Designing a minibinder against SsgA

The target was the sporulation and cell division protein SsgA, represented by this sequence: MKHTVVERELELRLVLSPERSVPVPAKLGYRSDDPYAVHITFHINSDRPVHWTFARELLVEGVFRPCGHGDVRVWPTKVKGRSVVLMALSSPDGDALLEAPAPQVSAWLERTLRVVPPGAEFDQLRIDDGLAELLAR

The starting minibinder had this sequence: MKYIFEIVAPFSEIISFFREMDDQLISKGFNASSIELGKKDGKDIMRIVYEDEEGNEENLEEILEVFKNGGAEVEYDEEDEVWIVRR

Here is the predicted structure of the unmutated complex.
């Protein structure tokens, strides 16, 4: 089976200050034919969704410790006693800071890791194999 | 060795400033081990920890220079043992 899709709908919170946030409906997505990447789609308004793609490894590490660079930074924290994963996303329109409930993210992420285990992503991609052959020459 | 930094800036600016500085620090091999958002004396802060296993003073100077080149003033708070970064 080459194409397995692992999705989870959940409510993120858009952080407006350390003390204030608003709910944002979102979907987490992963496909085995794109095994290094995860996808987050969320709505800030009723217009069209904002879509982010970034490395699965960022979430795998980001549940435990700060991880990431460039447009995406991820780190764990607690808000009012609840474990959350903070995601700082940057775009030309500005930055967004999102809270995701850590148990729901972890449960979905564990499902993606069962489909393609950590370290097995390289074997899933023909492109990675082709690049390795080119570099080895 | 832990280097603790407190970025003091309005919340609307603190994330973008942190991102810009941290991207440069990552490119130099410095990865944050802890990031926390909070308030101190009624002002928003971001507290960031970088760990340096070697404890090399040159590494600290590189981190400070990234913040300074980013337009921040830095000063060491001896009582709290943190570097205050003000943009």
């Amino acid at each position: 089976m080459k194409h397995t899709v692992v999705e989870r709908e959940l409510e993120l919170r858009l952080v407006l200050s350390p003390e204030r946030s608003v709910p944002v409906p979102a979907k987490l997505g992963y496909r085995s034919d794109d095994p290094y990447a995860v996808h987050i789609t969320f709505h800030i308004n009723s217009d069209r969704p904002v879509h982010w793609t970034f490395a699965r490894e960022l979430l795998v590490e980001g549940v435990f410790r700060p991880c990431g660079h460039g447009d995406v930074r991820v780190w764990p924290t607690k808000v009012k006693g609840r474990s959350v994963v903070l995601m700082a996303l940057s775009s030309p329109d500005g930055d967004a800071l999102l809270e995701a409930p850590a148990p729901q993210v972890s449960a979905w992420l564990e499902r993606t890791l069962r489909v393609v285990p950590p370290g097995a992503e390289f074997d899933q991609l023909r492109i990675d194999d082709g690049l390795a052959e080119l570099l080895a020459r | 060795m832990k280097y603790i930094f407190e970025i003091v800036a309005p919340f609307s600016e603190i994330i973008s400033f942190f991102r810009e500085m941290d991207d440069q620090l990552i490119s130099k091999g410095f990865n944050a081990s802890s990031i926390e958002l909070g308030k101190k004396d009624g002002k928003d802060i971001m507290r960031i920890v970088y760990e340096d296993e070697e404890g090399n003073e040159e590494n600290l100077e590189e981190i400070l220079e990234v913040f300074k080149n980013g337009g921040a003033e830095v000063e060491y708070d001896e009582e709290d043992e943190v570097w205050i970064v003000r943009r």

Every structure and change in binding described here was predicted by computation, and none was measured.

1. Carrying A9V and I15H, the binder was predicted to bind far more strongly than the starting design. In its first helix, Ile15 had rested against the target's Asp95. Histidine kept that contact, reached the target's Ala88, Ala96 and Leu97, and hydrogen bonded to its Ser90, while the binder's Arg19 gained contact with target Gly70. A flat ring with polar nitrogens plausibly suited this mixed polar and nonpolar surface. Binder position 9, in a loop, made no lasting target contact as either residue, but the two mutations were not tested apart. Both were carried forward as the working design.

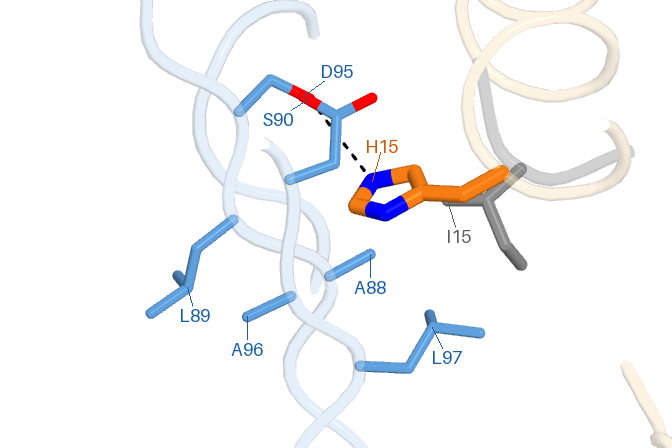
I15H beside target Ala88, Leu89, Ser90, Asp95, Ala96 and Leu97, with the old side chain gray, the new one orange and target residues blue. These views use one predicted model apiece and draw its polar contacts as dashes; only those that persist from model to model count as bonds in the text.

2. The S34L variant was compared with the working design, and its predicted binding was judged far worse. Ser34, in the binder's second strand, only grazed the target's Pro66, and leucine did no more. The larger, greasier side chain thus bought no extra packing, though the contacts did not explain so large a loss. Serine stayed.

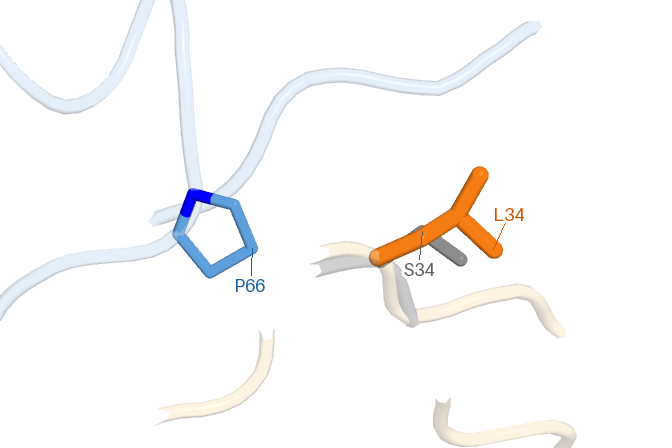
S34L, shown with the target's Pro66.

3. From what the model said, M21S together with S34L likely diminished binding, and the pair was dropped. Binder position 21, in the first helix, had no steady hold on the target before or after, and Leu34 again just brushed target Pro66. Elsewhere, the binder's His15 lost target Leu97, and its Asn31 lost a hydrogen bond to target Arg73. The setback was milder than with S34L alone, for reasons the contacts left unclear.

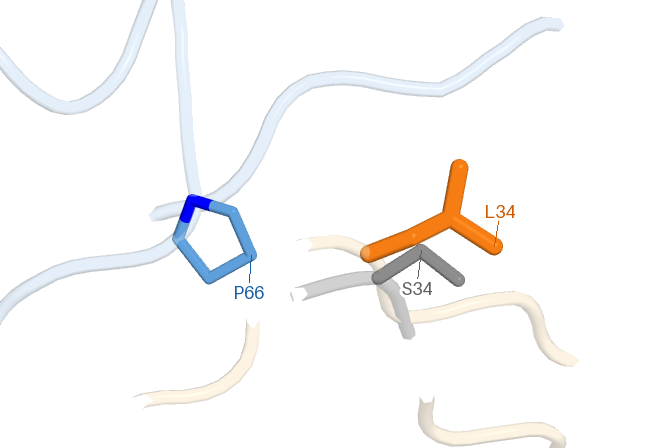
The S34L mutation of this candidate, beside target Pro66.

4. With V82K, the binder was expected to bind about as well as the working design. Neither valine nor lysine engaged the target from this site in the binder's fifth strand. Binder His15 traded its hydrogen bond to target Ser90 for bonds to the backbone of target Leu89 and Ala96, and binder Phe18 reached target Ala88, while contacts with the target's Leu97 and Gly70 lapsed. These shifts may have balanced out. The mutation was not kept.

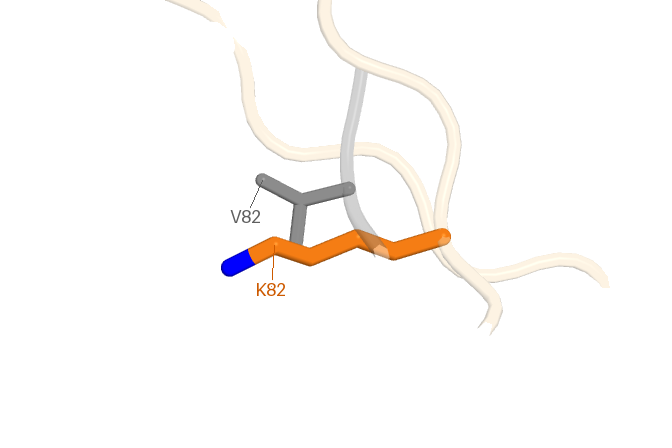
V82K, with no target residue near enough to be drawn.

5. The G55D variant was weighed against the working design, and its computed binding came out worse. This binder loop position made no persistent target contact in either form. The binder's Arg19 left target Gly70 and hydrogen bonded to the backbone of target Ala88. Glycine allows backbone angles that other residues adopt less easily, so aspartate may have strained the loop, though the contacts did not establish that. Glycine was retained.

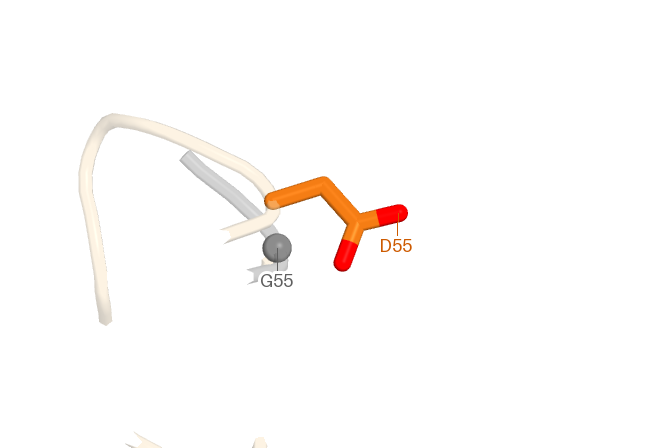
G55D, with no target residue within drawing range.

6. According to the model, I35V likely diminished binding greatly, and it was set aside. Ile35, in the binder's second strand, had nestled against the target's Pro66 and Trp75 and made a backbone hydrogen bond to that tryptophan. With valine, the binder could not be placed reliably on the target. Valine also suits a strand but is one carbon smaller, which suggested that isoleucine's extra reach toward these rings mattered.

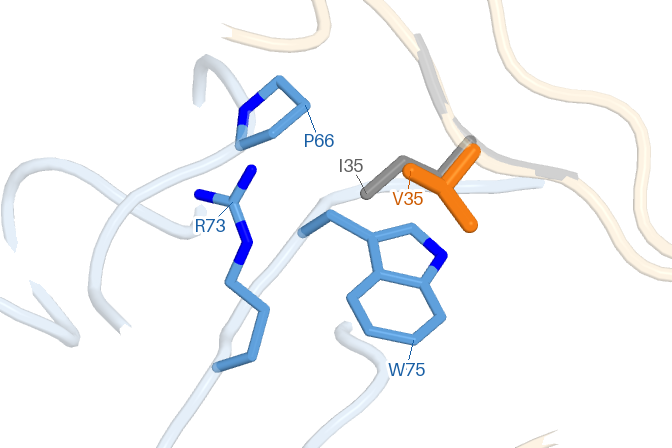
I35V overlaid on the earlier design's pose, with target Pro66, Arg73 and Trp75.

7. Carrying D22Q, the candidate was predicted to bind much like the working design. Asp22, in the binder's first helix, had formed a salt bridge with target Arg73, whereas neutral glutamine found no steady partner. New salt bridges joined binder Asp23 to target Arg73 and binder Arg19 to target Asp95. These may have offset that loss and others, including binder Asn31's hydrogen bond to the same target arginine. The working design kept Asp22.

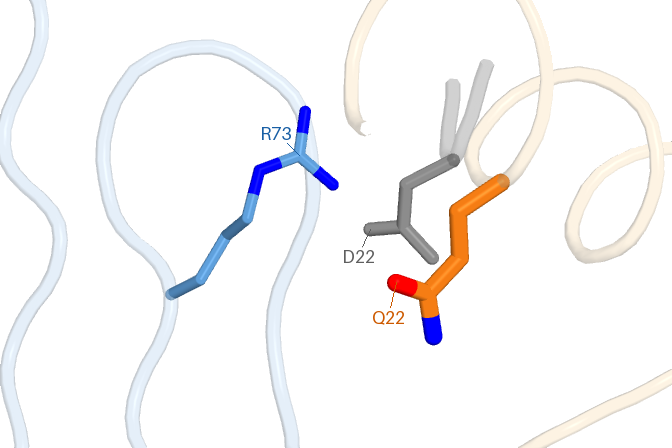
D22Q, shown with the target's Arg73.

8. The E36Q variant was assessed against the working design, and its modelled binding was judged worse. In the binder's second strand, both glutamate and glutamine only skimmed target Thr77. Removing the charge coincided with losses farther away: binder His15 no longer hydrogen bonded to target Ser90, and binder Phe18 came off target Arg73. The effect therefore seemed indirect, and the mutation was discarded.

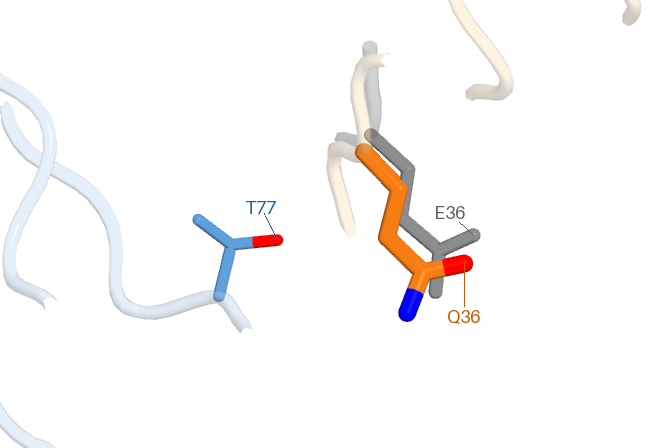
E36Q, shown with the target's Thr77.

9. The model indicated that S16N likely weakened binding, so serine remained. In the working design, Ser16 of the first helix made only glancing contact with target Asp95, and asparagine added nothing there. The neighbouring binder His15 lost target Leu97, and binder Arg19 lost target Gly70. Asparagine is bulkier and a poor helix former, so it may have altered how this helix sat.

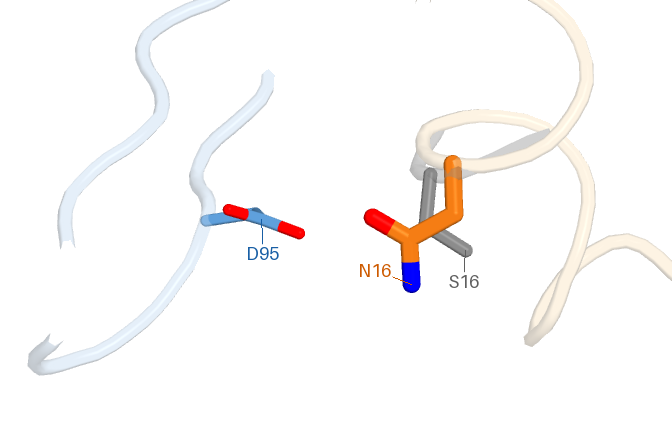
S16N, shown with the target's Asp95.

10. With A32Q, the binder was expected to bind more weakly than the working design. Ala32, in a binder loop, had lightly touched the target's Pro66 and Arg73. Glutamine pressed more fully against that proline, and binder Asp23 gained a salt bridge to that arginine. However, binder His15 lost its links to target Ser90 and Leu97, and binder Arg19 left target Gly70. The local gain apparently came at the expense of the helix's fit, and alanine stayed.

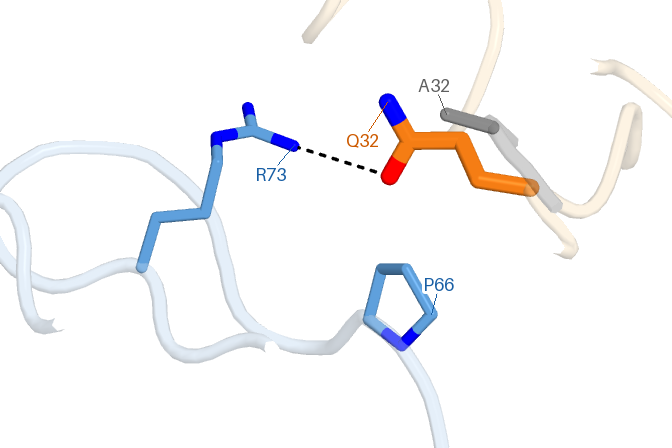
A32Q, shown with the target's Pro66 and Arg73.

11. The variant combining S34L and R47K was compared with the working design, and its predicted binding was far worse. The binder's Ser34 had lain at the fringe of target Pro66, and its Arg47, in the third strand, had no regular target partner. No trustworthy arrangement of the complex emerged, so new contacts could not be read. S34L had already done badly alone, leaving the part played by the charge-preserving R47K uncertain. Neither was kept.

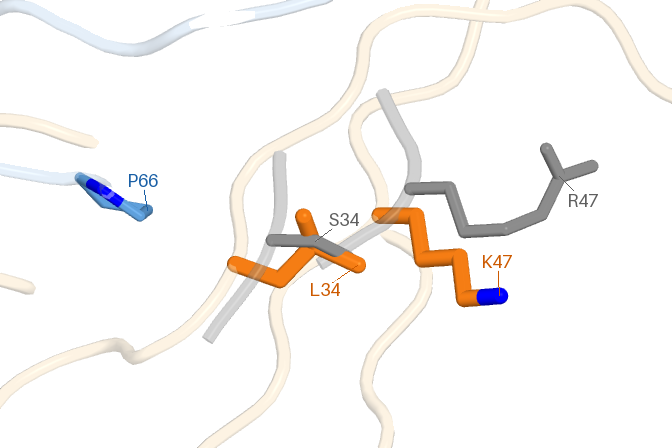
S34L and R47K, shown with the target's Pro66.

12. From what the model said, F18L likely diminished binding. Phe18, in the binder's first helix, had lain against the target's Arg73 and Trp75. Leucine kept the arginine contact and added a backbone hydrogen bond there, but no longer reached the tryptophan. Among other shifts, binder Leu37 met target Trp75, while binder His15 lost its bond to target Ser90 and binder Ile26 left target His69. An aromatic ring probably spanned the two broad target side chains better, and phenylalanine was retained.

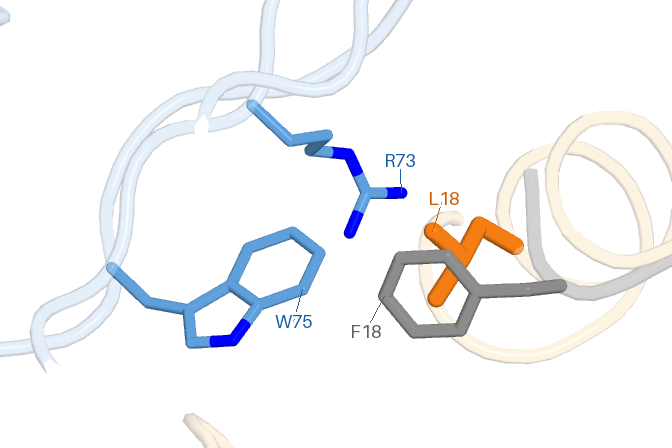
F18L, shown with the target's Arg73 and Trp75.

13. Carrying I35V and L37E, the candidate was predicted to be a far weaker binder than the working design. Along the binder's second strand, Ile35 had engaged target Pro66 and Trp75, and Leu37 had leaned on target Pro18. The model found no dependable placement for this variant. A charged glutamate might fit poorly against a nonpolar proline ring, but I35V alone had produced a similar result, so L37E could not be judged separately. Both were dropped.

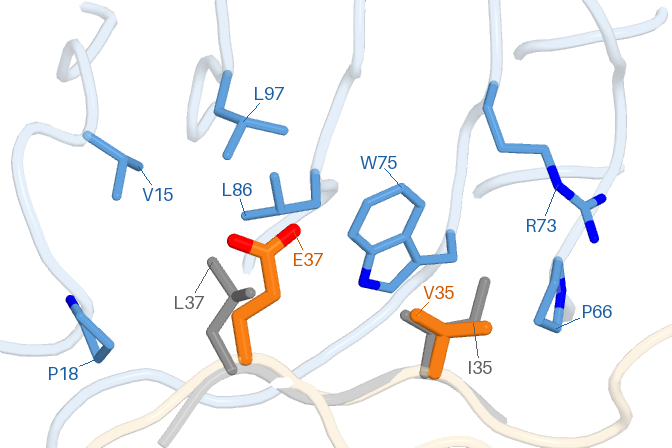
I35V and L37E overlaid on the earlier design's pose, with target Val15, Pro18, Pro66, Arg73, Trp75, Leu86 and Leu97.

14. The variant with F11K and H15K was weighed against the working design, and its computed binding was judged far worse. Phe11, in the binder's first helix, had covered the target's Val15, Leu16, Ser17, Pro18 and Leu97, while binder His15 occupied the adjoining patch around target Ser90. With lysines there, the binding geometry became uncertain. Flexible, charged chains were presumably poor substitutes for rings on this partly nonpolar surface, although their separate costs were unknown. Both rings stayed.

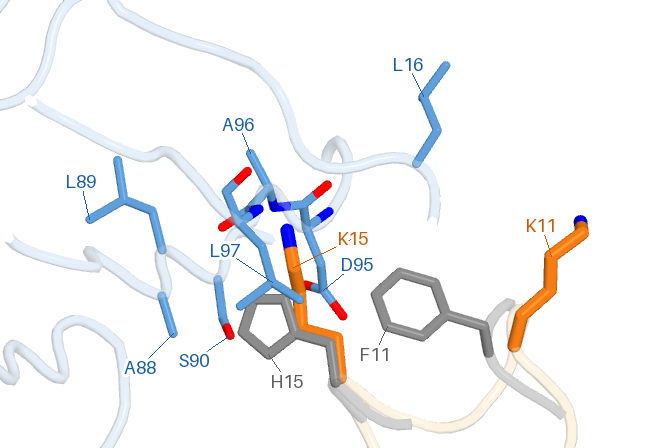
H15K and F11K overlaid on the earlier design's pose, with target Leu16, Ala88, Leu89, Ser90, Asp95, Ala96 and Leu97.

15. According to the model, F18R with I45F likely reduced binding sharply, and neither was adopted. Binder Arg18 still lay against the target's Arg73 and Trp75, but now set a positive charge beside that target arginine. Hydrogen bonds from binder His15 to target Ser90 and from binder Asn31 to target Arg73 disappeared, although salt bridges formed elsewhere. Repulsion was a plausible cause. Yet position 45 in the binder's third strand, without steady target contact in either form, could also have acted through the fold.

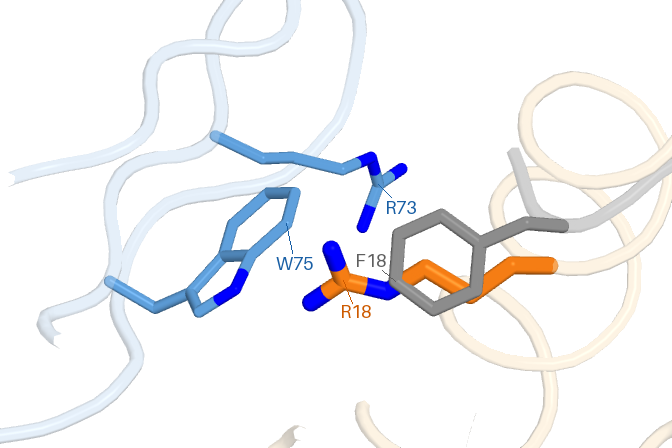
F18R, shown with the target's Arg73 and Trp75.

16. With F11Y and I26E, the binder was expected to bind far more weakly than the working design. In its first helix, Phe11 had covered the target's Val15 to Pro18 and Leu97, and Ile26 had rested on target His69. The modelled complex was too uncertain to show new contacts. Tyrosine may have buried an unpaired hydroxyl, or glutamate may have spoiled a nonpolar contact, but this candidate could not distinguish the two. Neither mutation went forward.

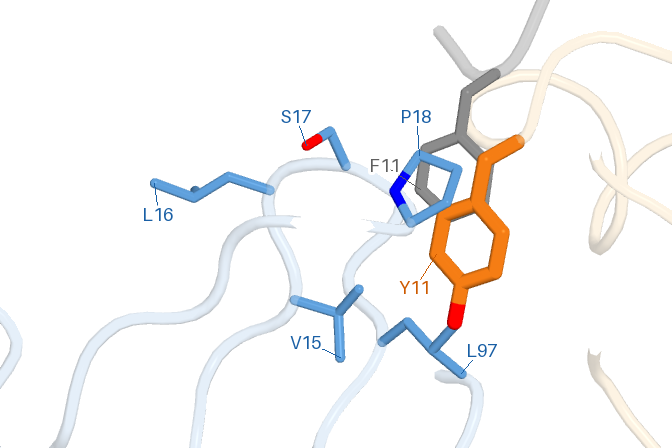
F11Y, shown with the target's Val15, Leu16, Ser17, Pro18 and Leu97.

17. The G38L variant was assessed against the working design, and its predicted binding was judged better. In the binder's second strand, leucine merely brushed target Pro18, as glycine had. The new contact appeared elsewhere, between binder Arg19 and target Asp71. Replacing a flexible glycine may have steadied the strand, since local packing against the target did not explain the gain. G38L joined A9V and I15H in the working design.

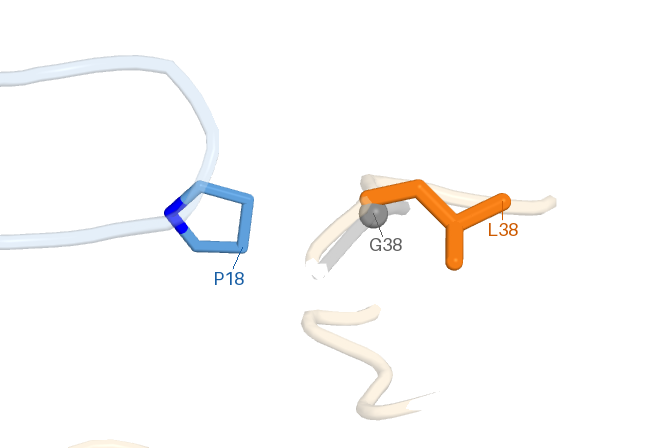
G38L, shown with the target's Pro18.

18. The model indicated that L38G with I48A likely diminished binding greatly, and the pair was not kept. Binder Leu38 had only grazed target Pro18, and Ile48, in the binder's third strand, had no sustained target contact. The variant could not be positioned with any certainty. Because L38G simply restored the previous working design, which had a well-defined interface, suspicion fell on I48A. Trimming that large hydrophobic side chain may have undermined the binder's own fold.

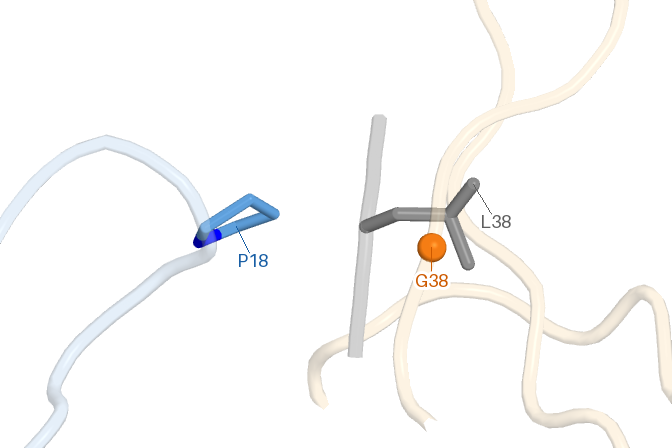
L38G, shown with the target's Pro18.

The best design overall was candidate 17, carrying A9V, I15H and G38L. It was predicted to bind far better than the starting design, and its interface was modelled with confidence.

Its sequence was: MKYIFEIVVPFSEIHSFFREMDDQLISKGFNASSIELLKKDGKDIMRIVYEDEEGNEENLEEILEVFKNGGAEVEYDEEDEVWIVRR

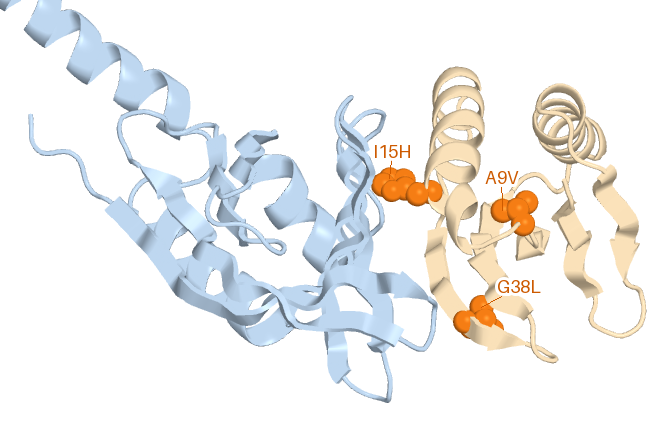
The whole final complex, with the target pale blue, the binder pale orange and side chains that differ from the start as orange spheres.

Taken together, the predictions favored a binder that met SsgA with its first helix and second strand. On the helix, they favored rings: Phe11 over the target's Val15 to Pro18 and Leu97, His15 pairing broad contact with a hydrogen bond to target Ser90, and Phe18 across target Arg73 and Trp75. The support for positions 11 and 15 came only from paired mutations. On the strand, they favored the full hydrophobic reach of Ile35 against target Pro66 and Trp75, flanked by a small Ser34 and a charged Glu36, with leucine preferred to glycine at 38.

Polar contacts completed the modelled interface. Binder Arg19 formed a salt bridge with target Asp71, binder Asp23 bonded to the backbone of target Gly70, and binder Asp22 and Asn31 engaged target Arg73, although glutamine was tolerated at 22. The predictions argued against shrinking binder position 18 or 35, placing leucine at 34, or making S16N, A32Q, E36Q or G55D. More tentatively, they disfavored lysine at binder positions 11 and 15, a positive charge beside target Arg73, glutamate in place of the binder's nonpolar Ile26 or Leu37, and cutting back its Ile48, which seemed to matter without engaging the target.